Fitting a helical minibinder to ribosomal protein bL9

An exposed stretch of beta strands poses an awkward chemical problem. Its oily side chains invite burial, but they sit among hydroxyls, charges and backbone groups that need polar partners once water is pushed aside. Our site on large ribosomal subunit protein bL9, from Acidobacteriota, has this mixed character. The structures and binding effects described here all come from a model, with nothing measured at the bench.

The target sequence is: MQIVLKEDIDKLGRRGEVVKVADGYARNYLLPLGKALPATQGNLKVIEREKRRYVVRLTKEKEENETLSSRIQALSLTLVRKVGEGDVLYGSVTSGDIAEALSKEGIVVDKRRIQLGEPIKSLGIYTVPIRLHPEVTAEVKVWVVKE

The starting binder, 81 residues long, is: SRKLRIVIRKLAKTRRQERIQLRAIRHFARRKVERLVRQPKKTGKSPAEIRRDTQAELERTEAEVRAEARRKTRAALAMLS

Computed backbone of the complex, before any changes:
């Protein structure tokens, strides 16, 4: 039986690939679990349309994230804080503080995507990664300066 | 006009940020020299060498801060065109 895969399956094929399998394997496993469809012309057109839509969406998402990445990497955020002894802050700078600073610059980013391992506790210039997409990470320069 | 007011505010913000950033990097350079001079065997450098190297880095960083401020100023003024 010829079937078209709806997902990647090890040792069988990739999503969208037409493969010939044993009828029982298709009827008792692949088809009922929604892992494949019969390779009819109608189903092949559906899979091809879904594949094309997915590629268009990925390309658009990548372009949008690359544009946003360029904007973020051109920014320099300046956060003014009170300090105690030396350059140690009385509090800290958190991912939320960085997200708020980005918002004031017109960039809205979920604070969970700001990869700050621990709160910043001292003055300095920090390069903070922001994961915009699994494959796109931008770095923002964060200046933590005293009053 | 409202566009002119927006540009004036952007210019003022740019100048303030430049001043704050220049003050900050001068502070950081001073602290770096203090730290490195106290740890001579970690650097292998004399105090004079440490000051010279840190001053050269400071001057480069000051130029970068000023250049960015000038770029932002040009971009803000271009909004009036």
């Amino acid at each position: 039986m010829q079937i078209v895969l709806k997902e990647d399956i090890d040792k069988l094929g990739r999503r969208g690939e037409v493969v010939k399998v044993a009828d029982g394997y298709a009827r008792n496993y692949l088809l009922p679990l929604g892992k494949a469809l019969p390779a009819t012309q109608g189903n092949l057109k559906v899979i091809e349309r879904e594949k094309r839509r997915y590629v268009v969406r990925l390309t658009k998402e990548k372009e949008e994230n690359e544009t946003l990445s360029s904007r973020i990497q051109a920014l320099s955020l300046t956060l003014v804080r009170k300090v105690g002894e030396g350059d140690v802050l009385y509090g800290s700078v958190t991912s939320g503080d960085i997200a708020e600073a980005l918002s004031k610059e017109g960039i809205v980013v979920d604070k969970r995507r700001i990869q700050l391992g621990e709160p910043i506790k001292s003055l300095g210039i920090y390069t903070v990664p922001i994961r915009l997409h699994p494959e796109v990470t931008a770095e923002v320069k964060v200046w933590v300066v005293k009053e | 006009s409202r566009k002119l007011r927006i540009v004036i505010r952007k210019l003022a913000k740019t100048r303030r940020q430049e001043r704050i950033q220049l003050r900050a990097i001068r502070h950081f350079a001073r602290r770096k020299v203090e730290r490195l001079v106290r740890q001579p065997k970690k650097t292998g450098k004399s105090p004079a060498e440490i000051r010279r190297d840190t001053q050269a880095e400071l001057e480069r960083t000051e130029a970068e801060v000023r250049a960015e401020a000038r770029r932002k100023t040009r971009a803000a003024l271009a909004m009036l065109s």

The binder's first helix supplies most of the initial contacts, while its second touches the target's W143. Each mutant is made from the current lead, initially this starting design, and compared with it.

What happens when H27→L replaces a histidine on the first helix? Predicted binding is sharply reduced. The histidine hydrogen bonds to the target's D87 and rests against both D87 and K146. Leucine cannot make that bond, but the model finds no reliable placement for this mutant, leaving the cause uncertain.

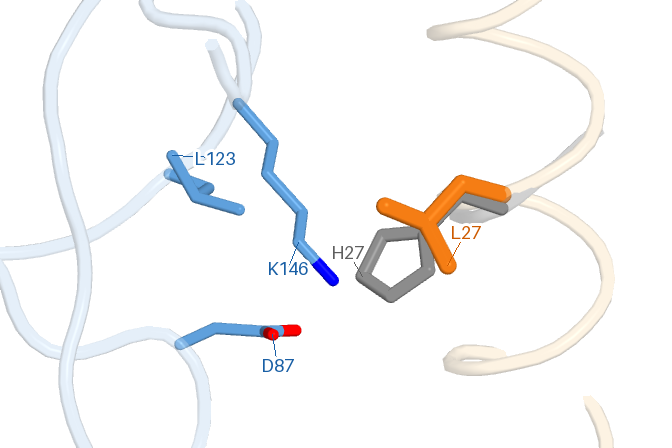
H27→L beside target D87, L123 and K146, with the old side chain gray, the new one orange and target residues blue. The close-ups each come from a single predicted structure, whose polar contacts are dashed; the text counts only contacts that most of the models share.

How does F28→P fare next door? This mutant is far less likely to bind, by the model. Phenylalanine covers the target's L123, G124 and I125, whereas the proline version has no dependable bound arrangement. Proline removes the aromatic ring and a backbone hydrogen bond donor, so it may disturb both packing and helix.

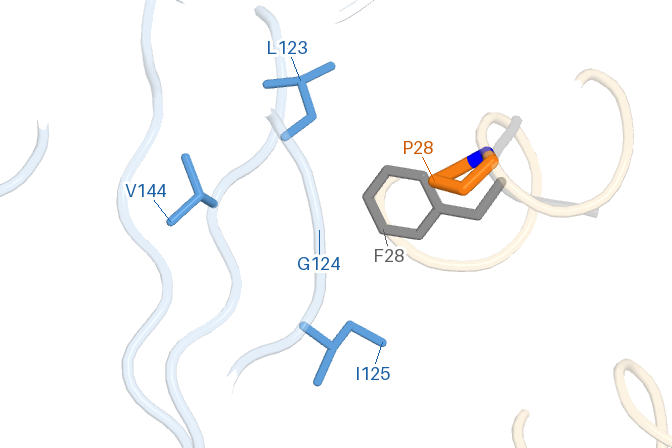
F28→P laid onto the earlier design's pose, with target L123, G124, I125 and V144.

Does R23→H, on the same helix, make a difference? Predicted binding is essentially unchanged. Arginine only grazes the target's E147, and histidine makes no lasting contact, so there seems little to lose. R23 stays.

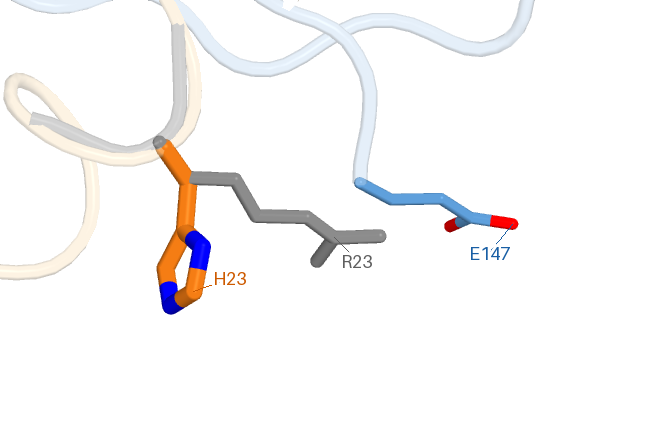
R23→H near target E147.

What about Q21→L, in the middle of the interface? The modelled interaction gets weaker. Glutamine hydrogen bonds to the target's S76 and T78 while lying against W143. Leucine touches T78 and W143 but cannot bond to the hydroxyls. Elsewhere, binder K13 loses its salt bridge to target E105, binder Q17 its bond to the S76 backbone, and binder A24 its contact with W143, suggesting that glutamine helps seat the helix.

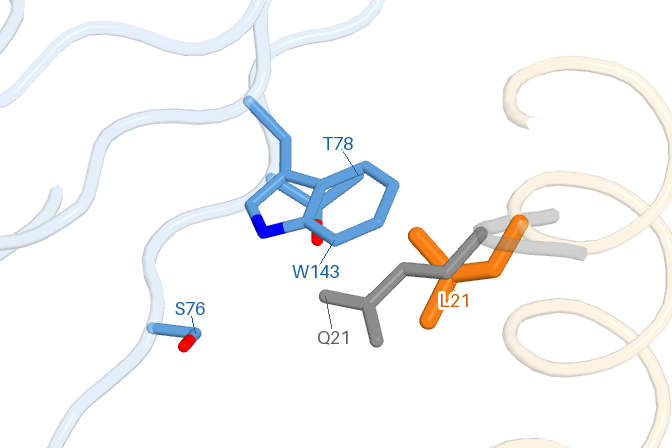
Q21→L with target S76, T78 and W143.

How does the binder respond to F28→L? The swap is predicted to diminish binding. Leucine reaches the same target residues, L123, G124 and I125, though it may cover them less fully than a broad, flat ring does.

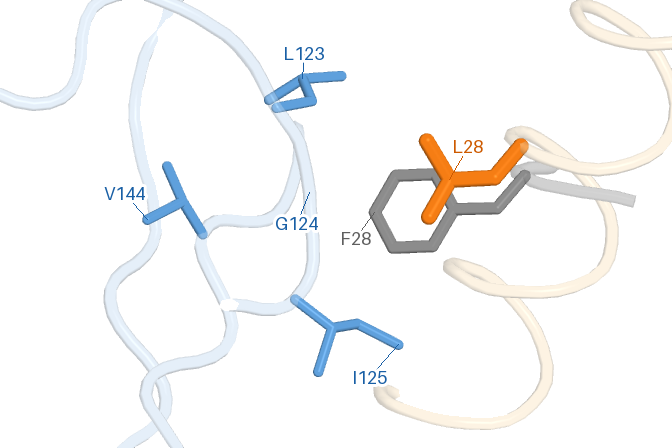
F28→L against target L123, G124, I125 and V144.

What does Q21→M do? It is predicted to be deleterious. Methionine keeps the contact with target W143 but gives up the bonds to S76 and T78. With two hydrophobic replacements falling short, glutamine's amide looks like the useful feature.

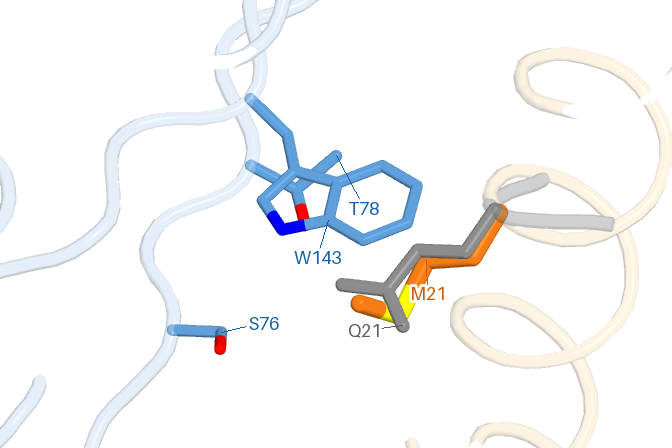
Q21→M beside target S76, T78 and W143.

What comes of I20→L, a change of shape on the first helix? Predicted binding is improved, and this mutant becomes the current lead. Isoleucine leans on the target's V145, while leucine meets T78. Binder R23 gains hydrogen bonds to the backbone of target K146 and E147, although binder Q17 loses its bond to the S76 backbone. Moving the branch point away from the helix may let the binder settle more favorably.

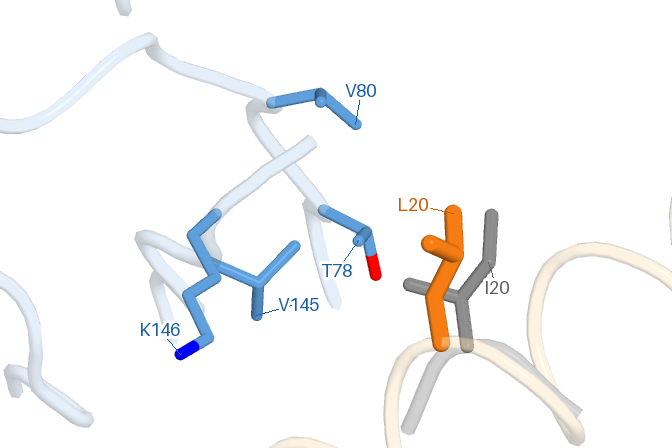
I20→L among target T78, V80, V145 and K146.

And I25→A, further along that helix? The swap is predicted to boost binding, so it joins L20 in the current lead. Alanine touches the target's W143, as isoleucine does, and the gains appear on the second helix: binder T61 now meets W143, and binder E68 rests on target L75 and bonds to the S76 backbone. The smaller side chain plausibly lets that helix draw closer.

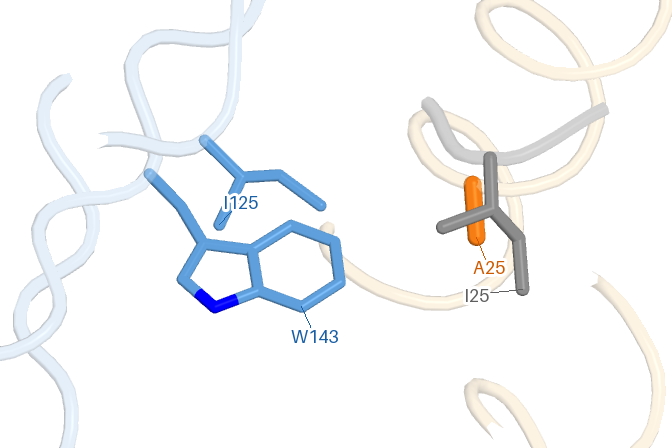
I25→A with target I125 and W143.

Where does F28→S take this design? The modelled interaction gets much weaker. The ring's contacts with target L123, G124 and I125 disappear, and serine holds on to nothing in their place. It is probably too small and polar for this patch.

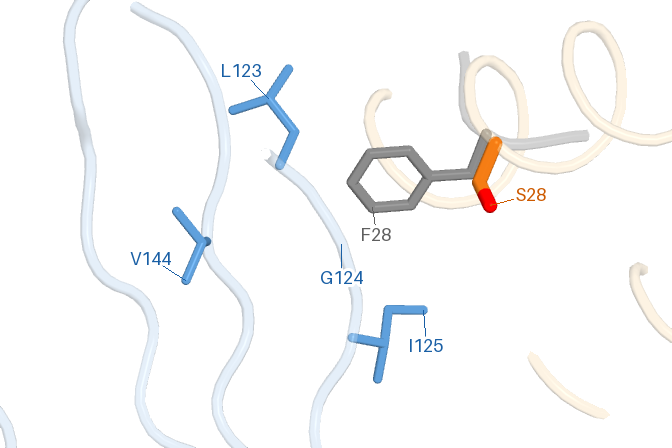
F28→S near target L123, G124, I125 and V144.

What does F28→L do with L20 and A25 in place? This time it is predicted to be neutral, and F28 is retained. Leucine again touches the same three target residues as phenylalanine. Those contacts don't explain the differing outcomes, though added support elsewhere may make the ring less important.

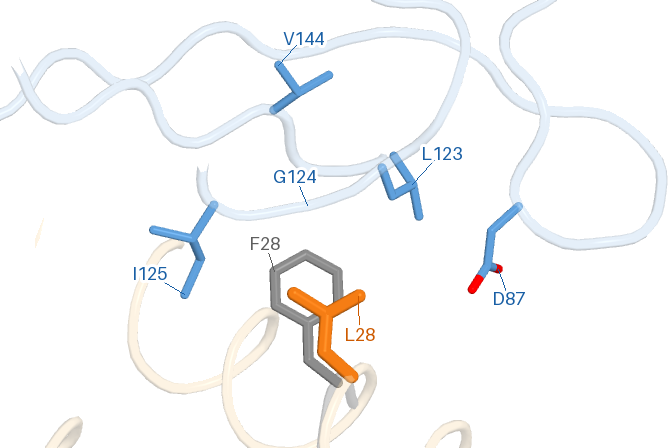
F28→L with target D87, L123, G124, I125 and V144.

How does H27→F, one ring for another, compare? Predicted binding stays about level, so the current lead keeps histidine. Phenylalanine forfeits the hydrogen bond to target D87 but still lies against it and also reaches K146, while binder R23 loses its bond to target E147. The extra packing may offset those losses.

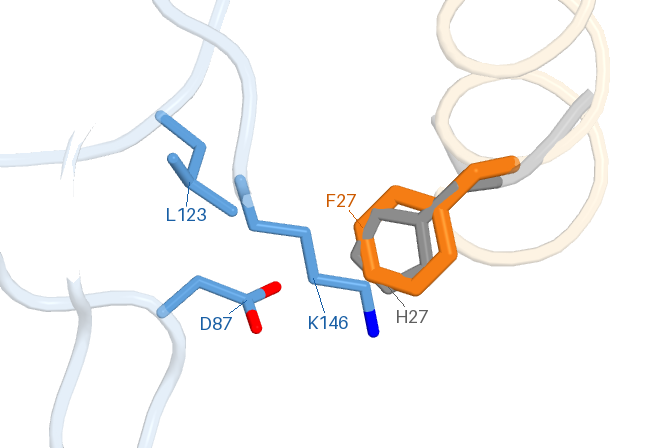
H27→F beside target D87, L123 and K146.

What follows from R31→N, one helical turn onward? The model finds binding about as likely as before. Arginine's salt bridge to the target's D87 becomes a hydrogen bond from asparagine, suggesting that a neutral polar partner can suffice. The swap is not carried forward.

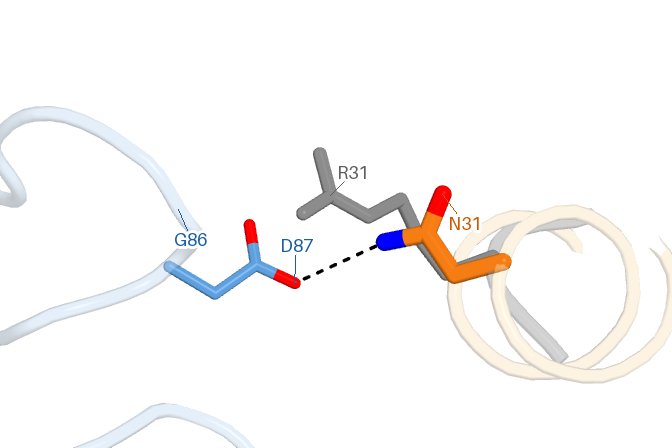
R31→N near target G86 and D87.

Does R23→K alter the picture? Its predicted effect is neutral, and arginine remains. In the current lead, arginine bonds to the backbone of target K146 and E147, whereas lysine bonds only to E147. A long, positive side chain of either kind seems to suit this end of the target chain.

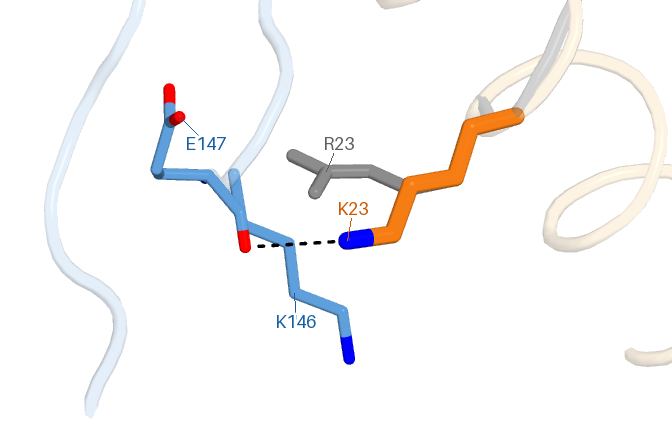
R23→K with target K146 and E147.

What happens with V65→M on the second helix? Predicted binding is reduced. Both side chains touch the target's W143, but the mutant loses the bond from binder R23 to target E147. That bond also vanishes in the neutral H27→F mutant, so crowding by the longer methionine is perhaps the likelier cause.

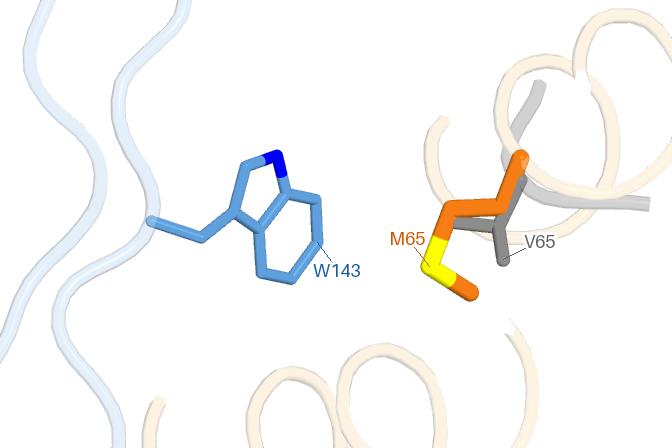
V65→M against target W143.

How does F28→Y, which adds a hydroxyl, turn out? The modelled interaction gets weaker. Tyrosine preserves the packing on target L123, G124 and I125 and adds hydrogen bonds to the backbone of G124 and V144, while binder H27 stops packing against target D87. The new bonds may not repay the cost of stripping water from the hydroxyl and adjusting the fit.

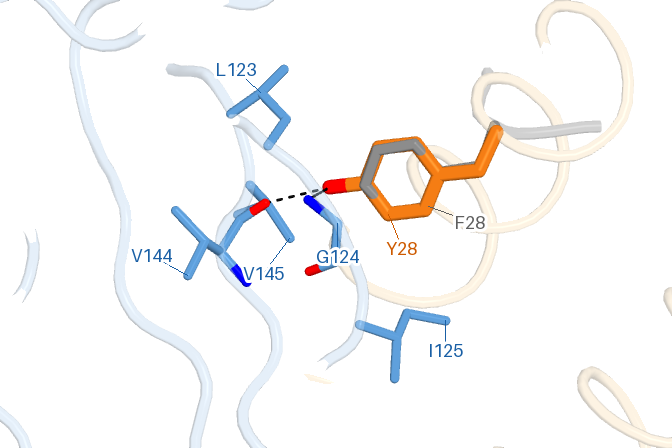
F28→Y among target L123, G124, I125, V144 and V145.

What about R71→F, further along the second helix? Predicted binding is about the same, and the swap is left behind. Arginine merely brushes the target's A74, and phenylalanine finds no consistent partner, as might be expected at the rim of an interface.

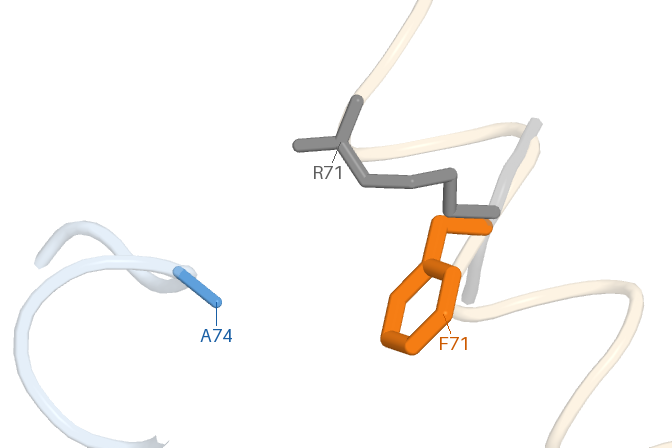
R71→F near target A74.

What is the effect of L20→K on the first helix? It is predicted to be strongly deleterious. Leucine's contact with target T78 gives way to a lysine contact with V80, and binder R23 loses both bonds to the target backbone. A charge in this largely nonpolar spot is probably costly and may shift the helix.

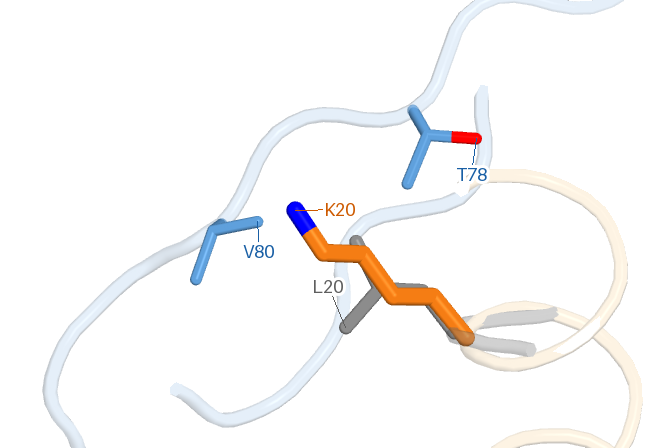
L20→K with target T78 and V80.

The best design overall carries I20→L/I25→A. Its predicted binding is greatly improved over the start, and its interface is modelled with confidence.

Its sequence is: SRKLRIVIRKLAKTRRQERLQLRAARHFARRKVERLVRQPKKTGKSPAEIRRDTQAELERTEAEVRAEARRKTRAALAMLS

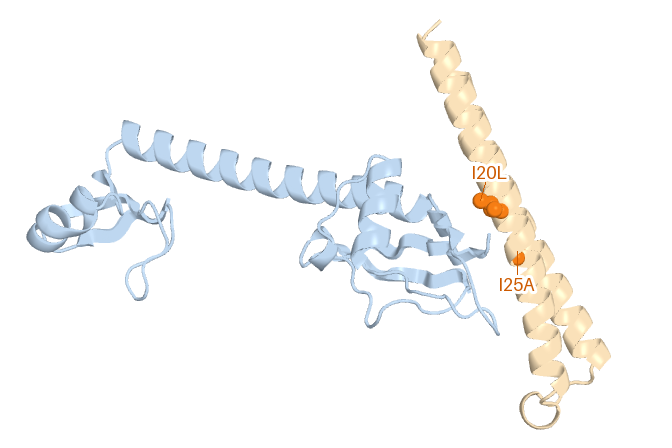
The whole final complex, with the target pale blue, the binder pale orange and the I20→L/I25→A side chains as orange spheres.

The predictions favor a binder that gathers both helices around the target's W143, using Q21, A24, A25, T61 and V65. Compact side chains suit this cluster, with alanine preferred to isoleucine at 25 and valine to methionine at 65. Position 21 favors glutamine, which also bonds to target S76 and T78, and position 20 favors leucine. Position 28 calls for a sizeable hydrophobic group over target L123, G124 and I125, most dependably phenylalanine.

Polar contacts surround this core: binder K13, E64 and E68 meet target E105, K141 and S76 respectively, though no mutant tests them. Where tested, the rim allows some choice, with histidine or phenylalanine at binder position 27, arginine or asparagine at 31, and arginine or lysine at 23. The predictions argue against lysine at 20, hydrophobic replacements at 21, leucine at 27, and proline, serine or tyrosine at 28.